# Designing a Nanobody Against a LysM Domain: A Worked Example

The surface at issue is a compact patch where two short helices meet their neighboring loops, mixing exposed aromatic rings with acidic and basic side chains. It belongs to a LysM domain-containing protein from the Terrabacteria group; LysM domains typically bind glycans such as peptidoglycan. The binder is a nanobody of 124 residues. Structures and outcomes alike are computed here, not measured, and whether any design really binds is unknown.

Target sequence: MIPAHPDAKPATNSTVQKYTVQEGDDLYSIAQQFYGDVKLAGMIYQANKKVLGGDPDTLTPGIELTLPSR

Starting nanobody: QVQLQESGGGLVQAGGSLRLSCAASEHIDDISLTGWFRQAPGKEREFVAAIRWKNGRTYYADSVKGRFTISRDNAKRTQYLQMSSLKPEDTAVYYCAALTKSFPGLGDDFGAYWGQGTQVTVSS

Modelled complex:
Amino acid sequence: MIPAHPDAKPATNSTVQKYTVQEGDDLYSIAQQFYGDVKLAGMIYQANKKVLGGDPDTLTPGIELTLPSR
Amino acid sequence: QVQLQESGGGLVQAGGSLRLSCAASEHIDDISLTGWFRQAPGKEREFVAAIRWKNGRTYYADSVKGRFTISRDNAKRTQYLQMSSLKPEDTAVYYCAALTKSFPGLGDDFGAYWGQGTQVTVSS
């Protein structure tokens, strides 16, 4: 078996950030915290649709989200 | 078609107060958040304040926290921004917005309704 080697793409420091949902979070509060703009909650939702399912208004604490760079 | 209409802008002395209003022309289904953004000349539009439709939770930009208060009256389909302790750096066109949860945040503001803007000018 040959291990997969990731491409040696030049690092932009736009590495995908991970965030574990805390009690009391919603997508708007997370967007405000990480981007300073509640409007970017939709960007978070789109990046995490598979784990969030059909309702972006309710987050379960403990879920890990991917926070895309702007 | 839903229309948002701002009112209450104007000229005010530093340290003064203004109350902005934003009325929707009809009920908007699937609203998740309503709020205010502002744009000063030569700057990008920035977030000011918002209120969650579902539970009334509020969010404020750090630059306005403690000075501005957002509220709403659902029976009148109106949201308000009470601005106090105004500073010259608060001078901007203020836009109200309503964001839907069906289409939040796709890069061209898809799923959002915007007003036309109201000028706030704070003189020293």
């Amino acid at each position: 078996m040959i291990p997969a080697h990731p491409d040696a793409k030049p690092a932009t420091n736009s590495t995908v950030q991970k965030y574990t949902v805390q009690e009391g979070d919603d997508l708007y509060s997370i967007a405000q915290q990480f981007y300073g703009d509640v409007k970017l909650a939709g960007m978070i939702y789109q990046a995490n649709k598979k784990v969030l399912g059909g309702d972006p208004d309710t987050l379960t604490p403990g879920i890990e989200l991917t926070l895309p760079s702007r | 078609q839903v229309q948002l209409q701002e009112s209450g802008g104007g000229l005010v002395q530093a340290g003064g107060s203004l109350r902005l209003s934003c009325a929707a022309s009809e009920h908007i289904d699937d609203i998740s958040l309503t709020g205010w953004f502002r744009q000063a000349p030569g700057k990008e539009r920035e977030f000011v304040a918002a209120i969650r439709w579902k539970n009334g939770r509020t969010y404020y930009a750090d630059s306005v926290k403690g000075r501005f208060t957002i509220s709403r009256d659902n029976a009148k389909r109106t949201q308000y921004l009470q601005m106090s302790s105004l500073k010259p750096e608060d001078t901007a066109v203020y836009y109200c917005a309503a964001l839907t949860k069906s289409f939040p945040g796709l890069g061209d503001d898809f799923g959002a309704y915007w007003g036309q803007g109201t000028q706030v000018t704070v003189s020293s």

Numbering runs sequentially along each chain, not by an antibody scheme. On the target, the helices supply Leu27, Tyr28, Gln32, Ala41, Gly42 and Tyr45, and the loops supply Asp26, Val38, Lys39, Pro56 and Asp57. In the starting nanobody, CDR2 meets the acidic side: Arg52 forms salt bridges with target Asp26 and Asp57, Arg57 pairs with Asp26, and Tyr59 hydrogen-bonds to Asp26 while lying against Tyr28, Ser29 and Val38. CDR1 adds Ser32 and Leu33 at Tyr28. Near Lys39 sit Phe37, Leu99 and Trp114. This design is the first reference; each round is compared with the current one.

## Round 1: p.Phe103Trp

Phe103, in CDR3, has no steady target contact. Per the model, p.Phe103Trp probably leaves recognition of the target intact, so the reference stays. Trp103 now packs against target Leu27, Tyr28, Ala41, Gly42, Tyr45 and Pro56, and its backbone hydrogen-bonds to Gln46. The larger aromatic ring plausibly reaches more surface, yet the added contacts bring no predicted gain.

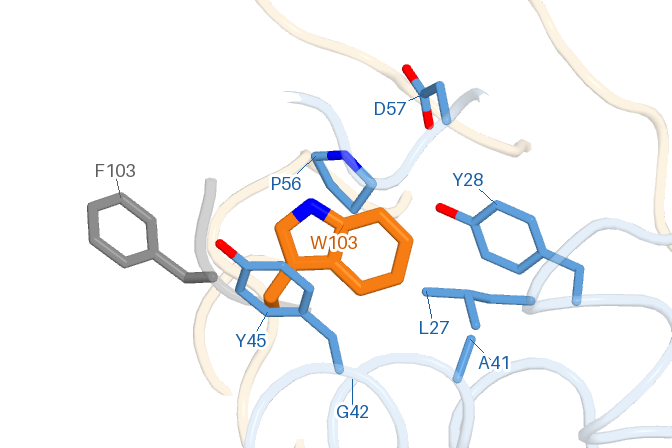
p.Phe103Trp, with the old side chain in gray, the new one in orange and target residues Leu27, Tyr28, Ala41, Gly42, Tyr45, Pro56 and Asp57 in blue. Here and below, any dashes link polar atoms that lie close in one sampled model; the text counts only contacts that most of the models share.

## Round 2: p.Arg52Thr/p.Tyr59Arg

Both residues are in CDR2. Arg52 bridges to target Asp26 and Asp57 and covers Tyr28; Tyr59 bonds to Asp26 and packs on Tyr28, Ser29 and Val38. The predicted verdict on p.Arg52Thr/p.Tyr59Arg is reduced binding, and the reference stays. The model no longer places the pair reliably, so new contacts cannot be read. One likely factor is that threonine carries no charge to answer the two aspartates.

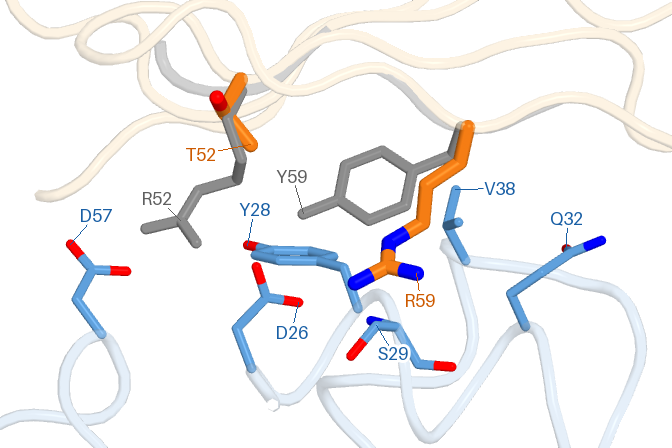
p.Arg52Thr and p.Tyr59Arg, laid onto the earlier design's pose, near target Asp26, Tyr28, Ser29, Gln32, Val38 and Asp57.

## Round 3: p.Ala50Arg/p.Tyr59Ile/p.Leu106Asp

Ala50, in CDR2, only grazes target Val38. Tyr59 holds the Asp26 and Tyr28 contacts already described, and Leu106, in CDR3, touches nothing steadily. Mutation p.Ala50Arg/p.Tyr59Ile/p.Leu106Asp against the reference: predicted worse. The reference stays. The binding pose is again unreliable. Isoleucine's side chain cannot hydrogen-bond to Asp26, which may contribute, but three changes arrive together.

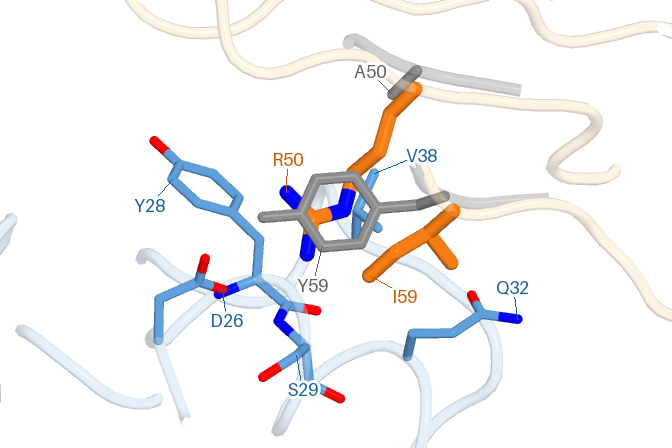
p.Ala50Arg and p.Tyr59Ile, laid onto the earlier design's pose, near target Asp26, Tyr28, Ser29, Gln32 and Val38.

## Round 4: p.Lys54Arg

Lys54, in CDR2, has no steady contact with the target. Per the model, p.Lys54Arg probably leaves recognition of the target intact, and the reference is unchanged. Arg54 makes no steady contact either. The swap keeps the positive charge, which fits the neutral result.

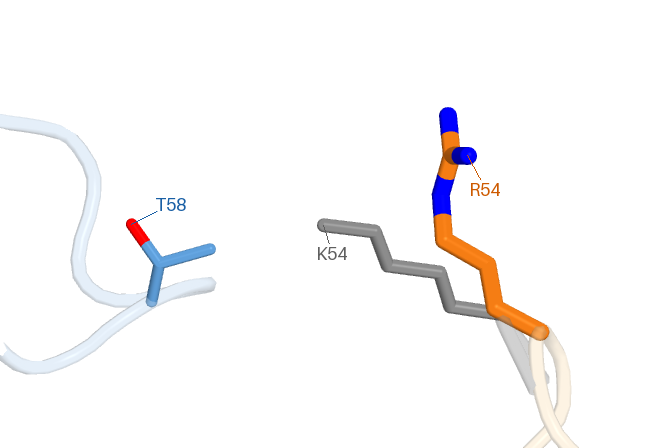
p.Lys54Arg, with target Thr58.

## Round 5: p.Arg52Tyr

Arg52 is changed alone this time, putting at stake its salt bridges to target Asp26 and Asp57 and its packing on Tyr28. The predicted verdict on p.Arg52Tyr is reduced binding; the reference stays. No trustworthy pose emerges. Tyrosine offers an aromatic ring but no positive charge, and losing that charge beside two acids is the likely cost.

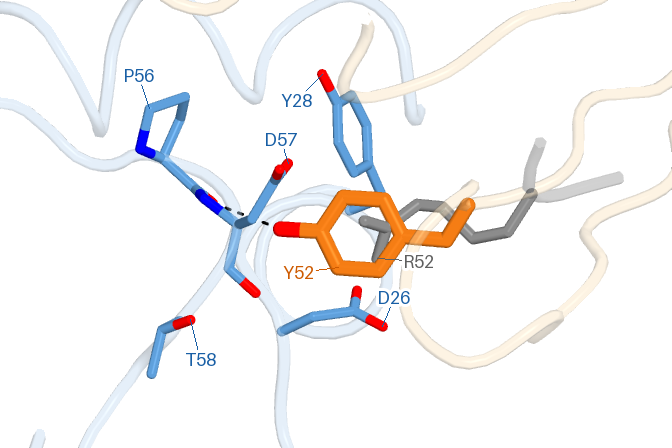
p.Arg52Tyr, near target Asp26, Tyr28, Pro56, Asp57 and Thr58.

## Round 6: p.Tyr59Val/p.Leu106His

Tyr59 again gives up its place at target Asp26, Tyr28, Ser29 and Val38, while Leu106 starts without a steady contact. Mutation p.Tyr59Val/p.Leu106His against the reference: predicted worse, so nothing carries forward. The model cannot settle the complex. Valine is smaller than tyrosine and lacks its hydroxyl, a plausible weakness, though the histidine change is not separated from it.

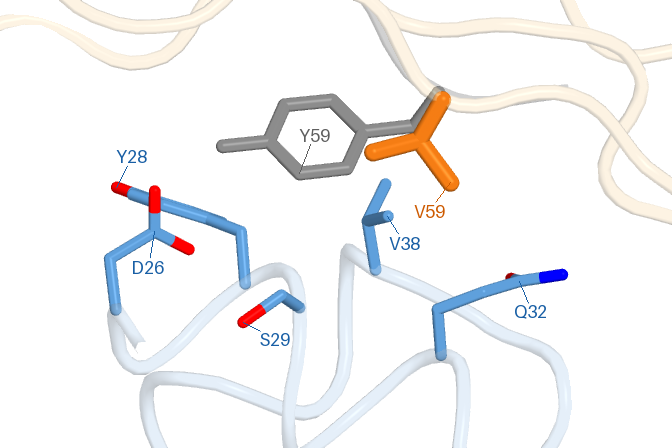
p.Tyr59Val, laid onto the earlier design's pose, near target Asp26, Tyr28, Ser29, Gln32 and Val38.

## Round 7: p.Ser32Pro/p.Arg57Lys/p.Tyr59Phe

Ser32, in CDR1, hydrogen-bonds to target Tyr28. Arg57, in CDR2, bridges to Asp26 and bonds to the backbone of Gly24. Tyr59 keeps its usual contacts. Per the model, p.Ser32Pro/p.Arg57Lys/p.Tyr59Phe probably impairs recognition of the target, and the reference stays. No dependable contacts can be read. Proline and phenylalanine both remove a hydroxyl that bonds to the target, a possible reason.

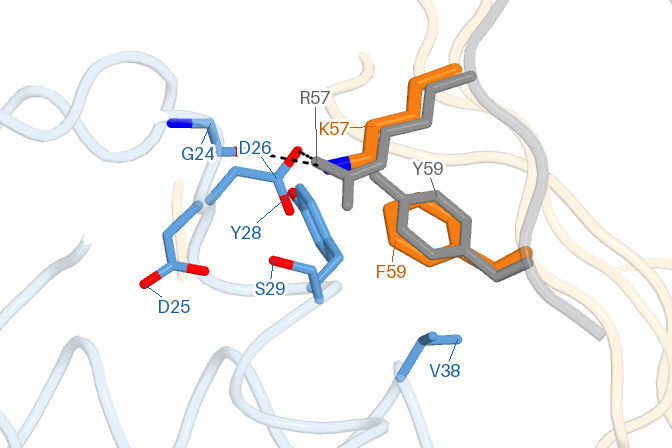
p.Arg57Lys and p.Tyr59Phe, near target Gly24, Asp25, Asp26, Tyr28, Ser29 and Val38.

## Round 8: p.Trp53Glu/p.Phe103Trp/p.Asp108Ser

Trp53, in CDR2, and Phe103 and Asp108, both in CDR3, all lack steady contacts in the reference. The predicted verdict on p.Trp53Glu/p.Phe103Trp/p.Asp108Ser is improved binding, and all three mutations pass into the new reference. Trp103 takes up the same contacts as in Round 1, from target Leu27 to Pro56, while Glu53 and Ser108 touch nothing steadily. Since the tryptophan alone is predicted neutral, the contacts do not explain the gain.

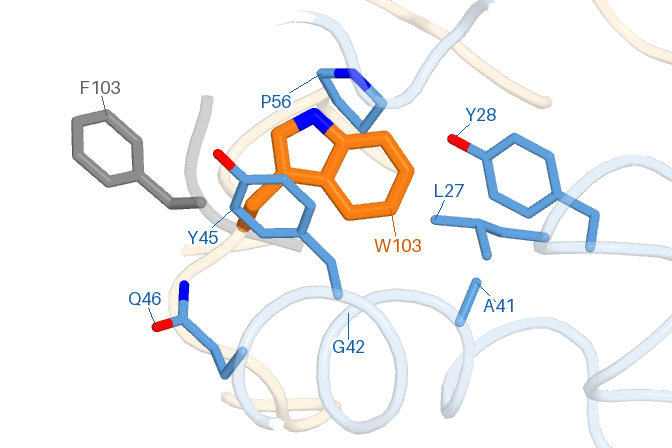
p.Phe103Trp, near target Leu27, Tyr28, Ala41, Gly42, Tyr45, Gln46 and Pro56.

## Round 9: p.Leu33Ala/p.Leu99Met/p.Pro104Ile

Leu33 packs on target Tyr28 and Val38, Leu99 on Lys39, and Pro104 grazes Gln46. Mutation p.Leu33Ala/p.Leu99Met/p.Pro104Ile against the reference: predicted worse; the reference stays. The pose shifts. Ala33 keeps only Tyr28, Met99 leaves Lys39, and Ile104 settles on Tyr28, Tyr45 and Pro56, while Trp103 loses Leu27, Tyr45 and Pro56. Isoleucine may be displacing the tryptophan from shared ground.

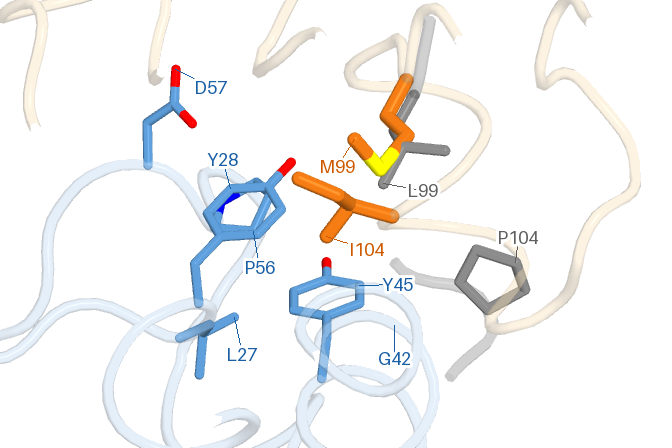
p.Leu99Met and p.Pro104Ile, with the old binder laid onto the new pose, near target Leu27, Tyr28, Gly42, Tyr45, Pro56 and Asp57.

## Round 10: p.Leu33Phe/p.Gly105Met/p.Gly107Gln

Leu33 covers target Tyr28 and Val38; the CDR3 glycines only skim the surface, Gly105 at Gly42, Met43 and Gln46 and Gly107 at Lys39. Per the model, p.Leu33Phe/p.Gly105Met/p.Gly107Gln probably impairs recognition of the target, by a wide margin, and the reference stays. Phe33 retains Tyr28 but not Val38, and Met105 packs on Tyr45. The pose moves, losing the Ser32, Leu99 and Lys101 contacts with Tyr28, Lys39 and Asp57. Three bulkier side chains may crowd the interface.

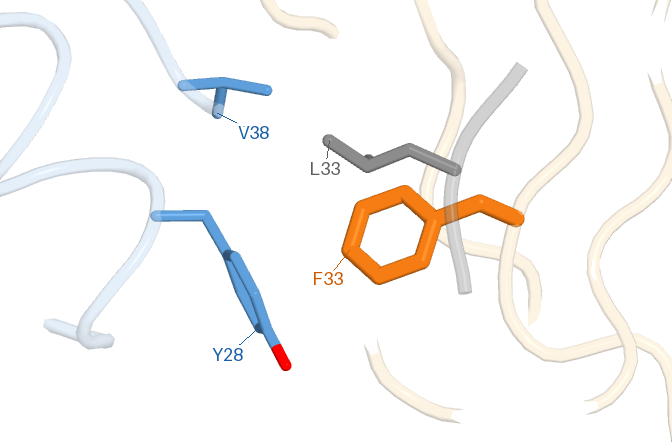
p.Leu33Phe, near target Tyr28 and Val38.

## Round 11: p.Trp103Phe/p.Phe110Glu

Trp103 spans target Leu27, Tyr28, Ala41, Gly42, Tyr45 and Pro56; Phe110, also in CDR3, has no steady contact. The predicted verdict on p.Trp103Phe/p.Phe110Glu is unchanged binding, so the reference stays. Phe103 gives up Leu27 and Ala41 but keeps the other four and the backbone bond to Gln46. An aromatic ring of either size seems to serve here.

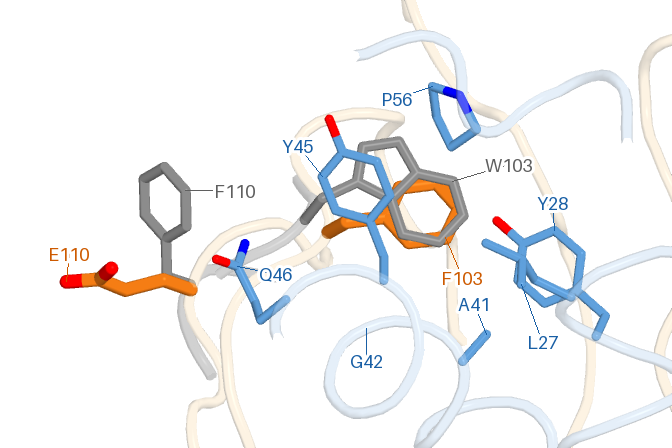
p.Trp103Phe and p.Phe110Glu, near target Leu27, Tyr28, Ala41, Gly42, Tyr45, Gln46 and Pro56.

## Round 12: p.Leu33Glu/p.Tyr59Phe

Leu33 packs on target Tyr28 and Val38, and Tyr59 bonds to Asp26 beside them. Mutation p.Leu33Glu/p.Tyr59Phe against the reference: predicted far worse. The reference stays, and no reliable pose remains. Glutamate puts a charge where a nonpolar side chain met Val38, a likely problem, though the loss of the tyrosine hydroxyl is not separated from it.

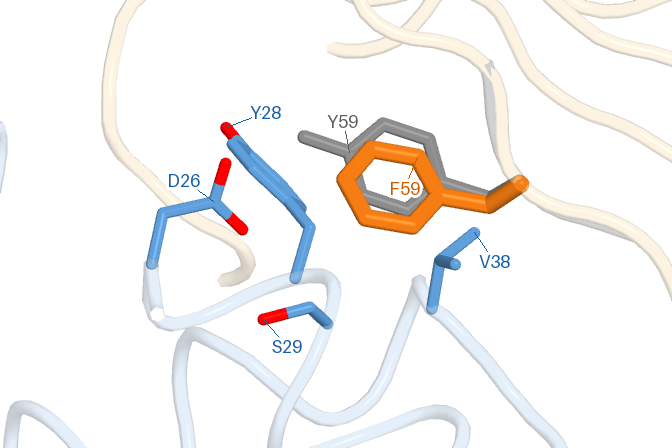
p.Tyr59Phe, laid onto the earlier design's pose, near target Asp26, Tyr28, Ser29 and Val38.

## Round 13: p.Lys101Ala/p.Pro104Ser

Lys101, in CDR3, forms a salt bridge with target Asp57, and Pro104 lightly touches Gln46. Per the model, p.Lys101Ala/p.Pro104Ser probably enhances recognition of the target, and both mutations join the reference. Ala101 merely brushes Tyr28 and Ser104 has no steady contact. On contacts alone a loss would be expected, so the gain goes unexplained.

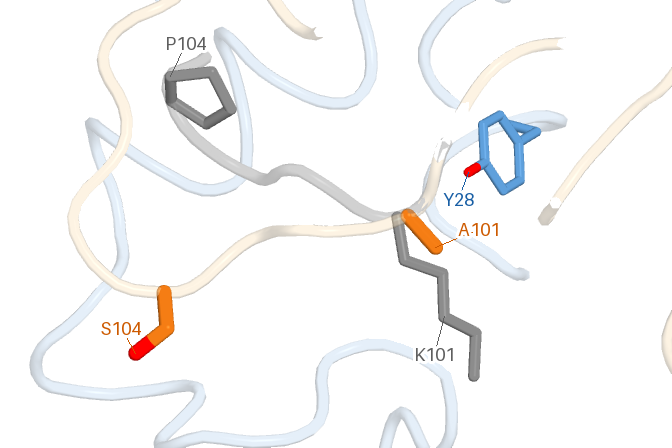
p.Lys101Ala and p.Pro104Ser, with the old binder laid onto the new pose, near target Tyr28.

## Round 14: p.Arg57Val/p.Trp103Gln

Arg57 pairs with target Asp26 and the Gly24 backbone; Trp103 covers the patch from Leu27 to Pro56. The predicted verdict on p.Arg57Val/p.Trp103Gln is strongly reduced binding, and the reference stays. Val57 just reaches Asp26, and Gln103 holds nothing steadily. The pair removes both a charge and an aromatic ring, either of which could matter.

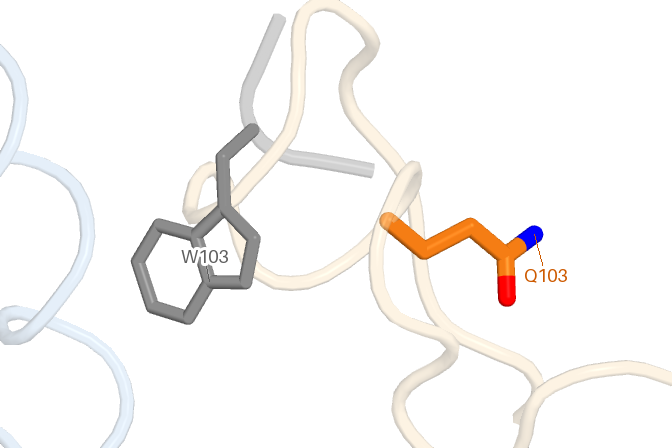
p.Trp103Gln, with the old binder laid onto the new pose and no target residue close enough to be drawn.

## Round 15: p.Leu33Ala/p.Arg57Lys/p.Phe110Thr

Leu33 sits on target Tyr28 and Val38, Arg57 on Asp26 and Gly24, and Phe110 now packs on Gly42. Mutation p.Leu33Ala/p.Arg57Lys/p.Phe110Thr against the reference: predicted equivalent, so the reference stays. Lys57 reproduces both arginine contacts, as its matching charge would suggest. Ala33 keeps Tyr28, Thr110 loses Gly42, and Trp103 loses Gly42 and its bond to Gln46, while Phe47 gains Gly36 and Leu106 gains Lys39.

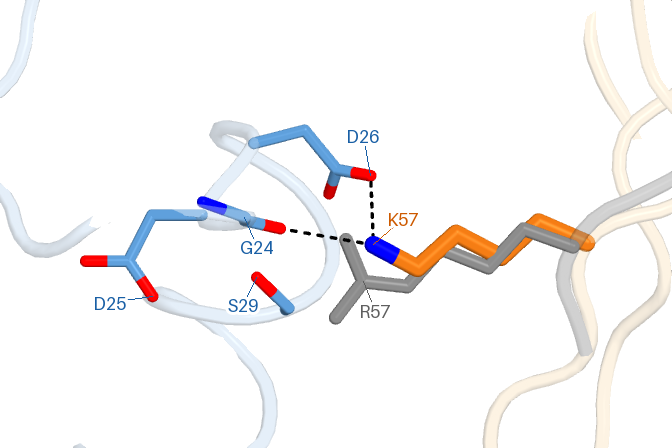
p.Arg57Lys, near target Gly24, Asp25, Asp26 and Ser29.

## Round 16: p.Ala112Asp

Ala112, late in CDR3, has no steady contact. Per the model, p.Ala112Asp probably enhances recognition of the target, and the mutation enters the reference. Asp112 forms a salt bridge with target Lys39, joined by one from Asp109 and a backbone hydrogen bond from Ser108. Opposite charges offer a simple reason, even with the like-charged Arg45 close by.

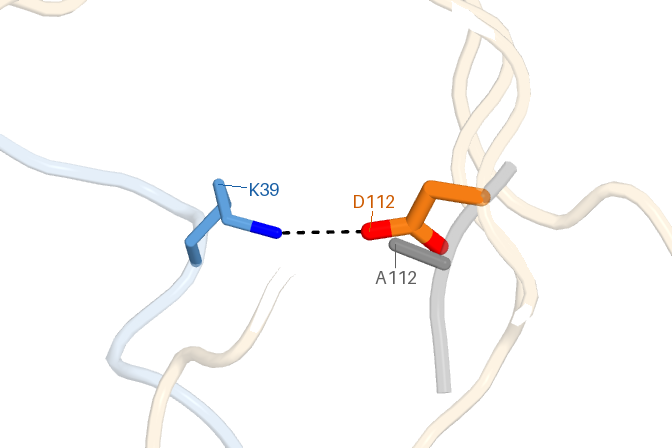
p.Ala112Asp, near target Lys39.

## The final design

The best design combines p.Trp53Glu, p.Lys101Ala, p.Phe103Trp, p.Pro104Ser, p.Asp108Ser and p.Ala112Asp. It is predicted to be far better than the start, with moderate confidence in its modelled interface.

Final nanobody: QVQLQESGGGLVQAGGSLRLSCAASEHIDDISLTGWFRQAPGKEREFVAAIREKNGRTYYADSVKGRFTISRDNAKRTQYLQMSSLKPEDTAVYYCAALTASWSGLGSDFGDYWGQGTQVTVSS

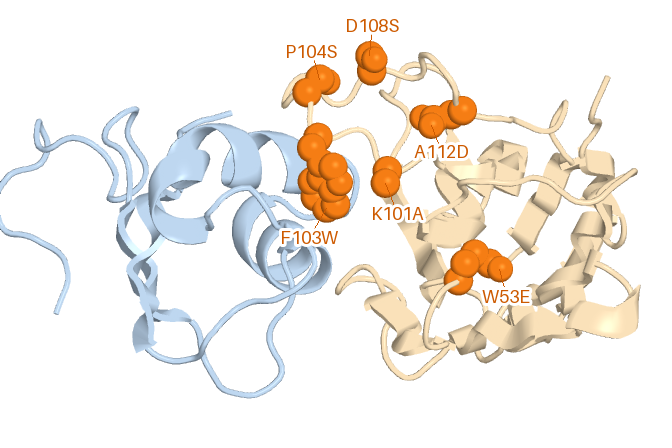
The whole final complex, with the target in pale blue, the binder in pale orange and the side chains that differ from the start as orange spheres.

## What this target wants from a binder

The predictions favor positive charge facing target Asp26 and Asp57. Binder position 52 is the clearest case: arginine is preferred, and tyrosine alone is predicted to hurt. At 57, lysine appears able to stand in for arginine; valine appears only in a strongly unfavorable pair.

Position 59 favors tyrosine, which combines a ring for Tyr28 with a hydrogen bond to Asp26. Arginine, isoleucine, valine and phenylalanine all appear in losing combinations, but never alone, so the preference is strong rather than proven.

Position 103 favors an aromatic side chain over the Tyr28, Gly42, Tyr45 and Pro56 patch. Phenylalanine and tryptophan look interchangeable, and glutamine is suspect. At 33, a modest nonpolar residue seems best: alanine is tolerated in one combination, while phenylalanine and glutamate occur in badly losing ones.

Target Lys39 calls for acid, and aspartate at 112 is the best-isolated gain. Bulk at 104 and 105 is best avoided, with the caveat that it was tried only alongside other changes. The benefits linked to 53, 108, 101 and 104 come from grouped mutations that the contacts do not explain, so they are better kept as sets than turned into rules.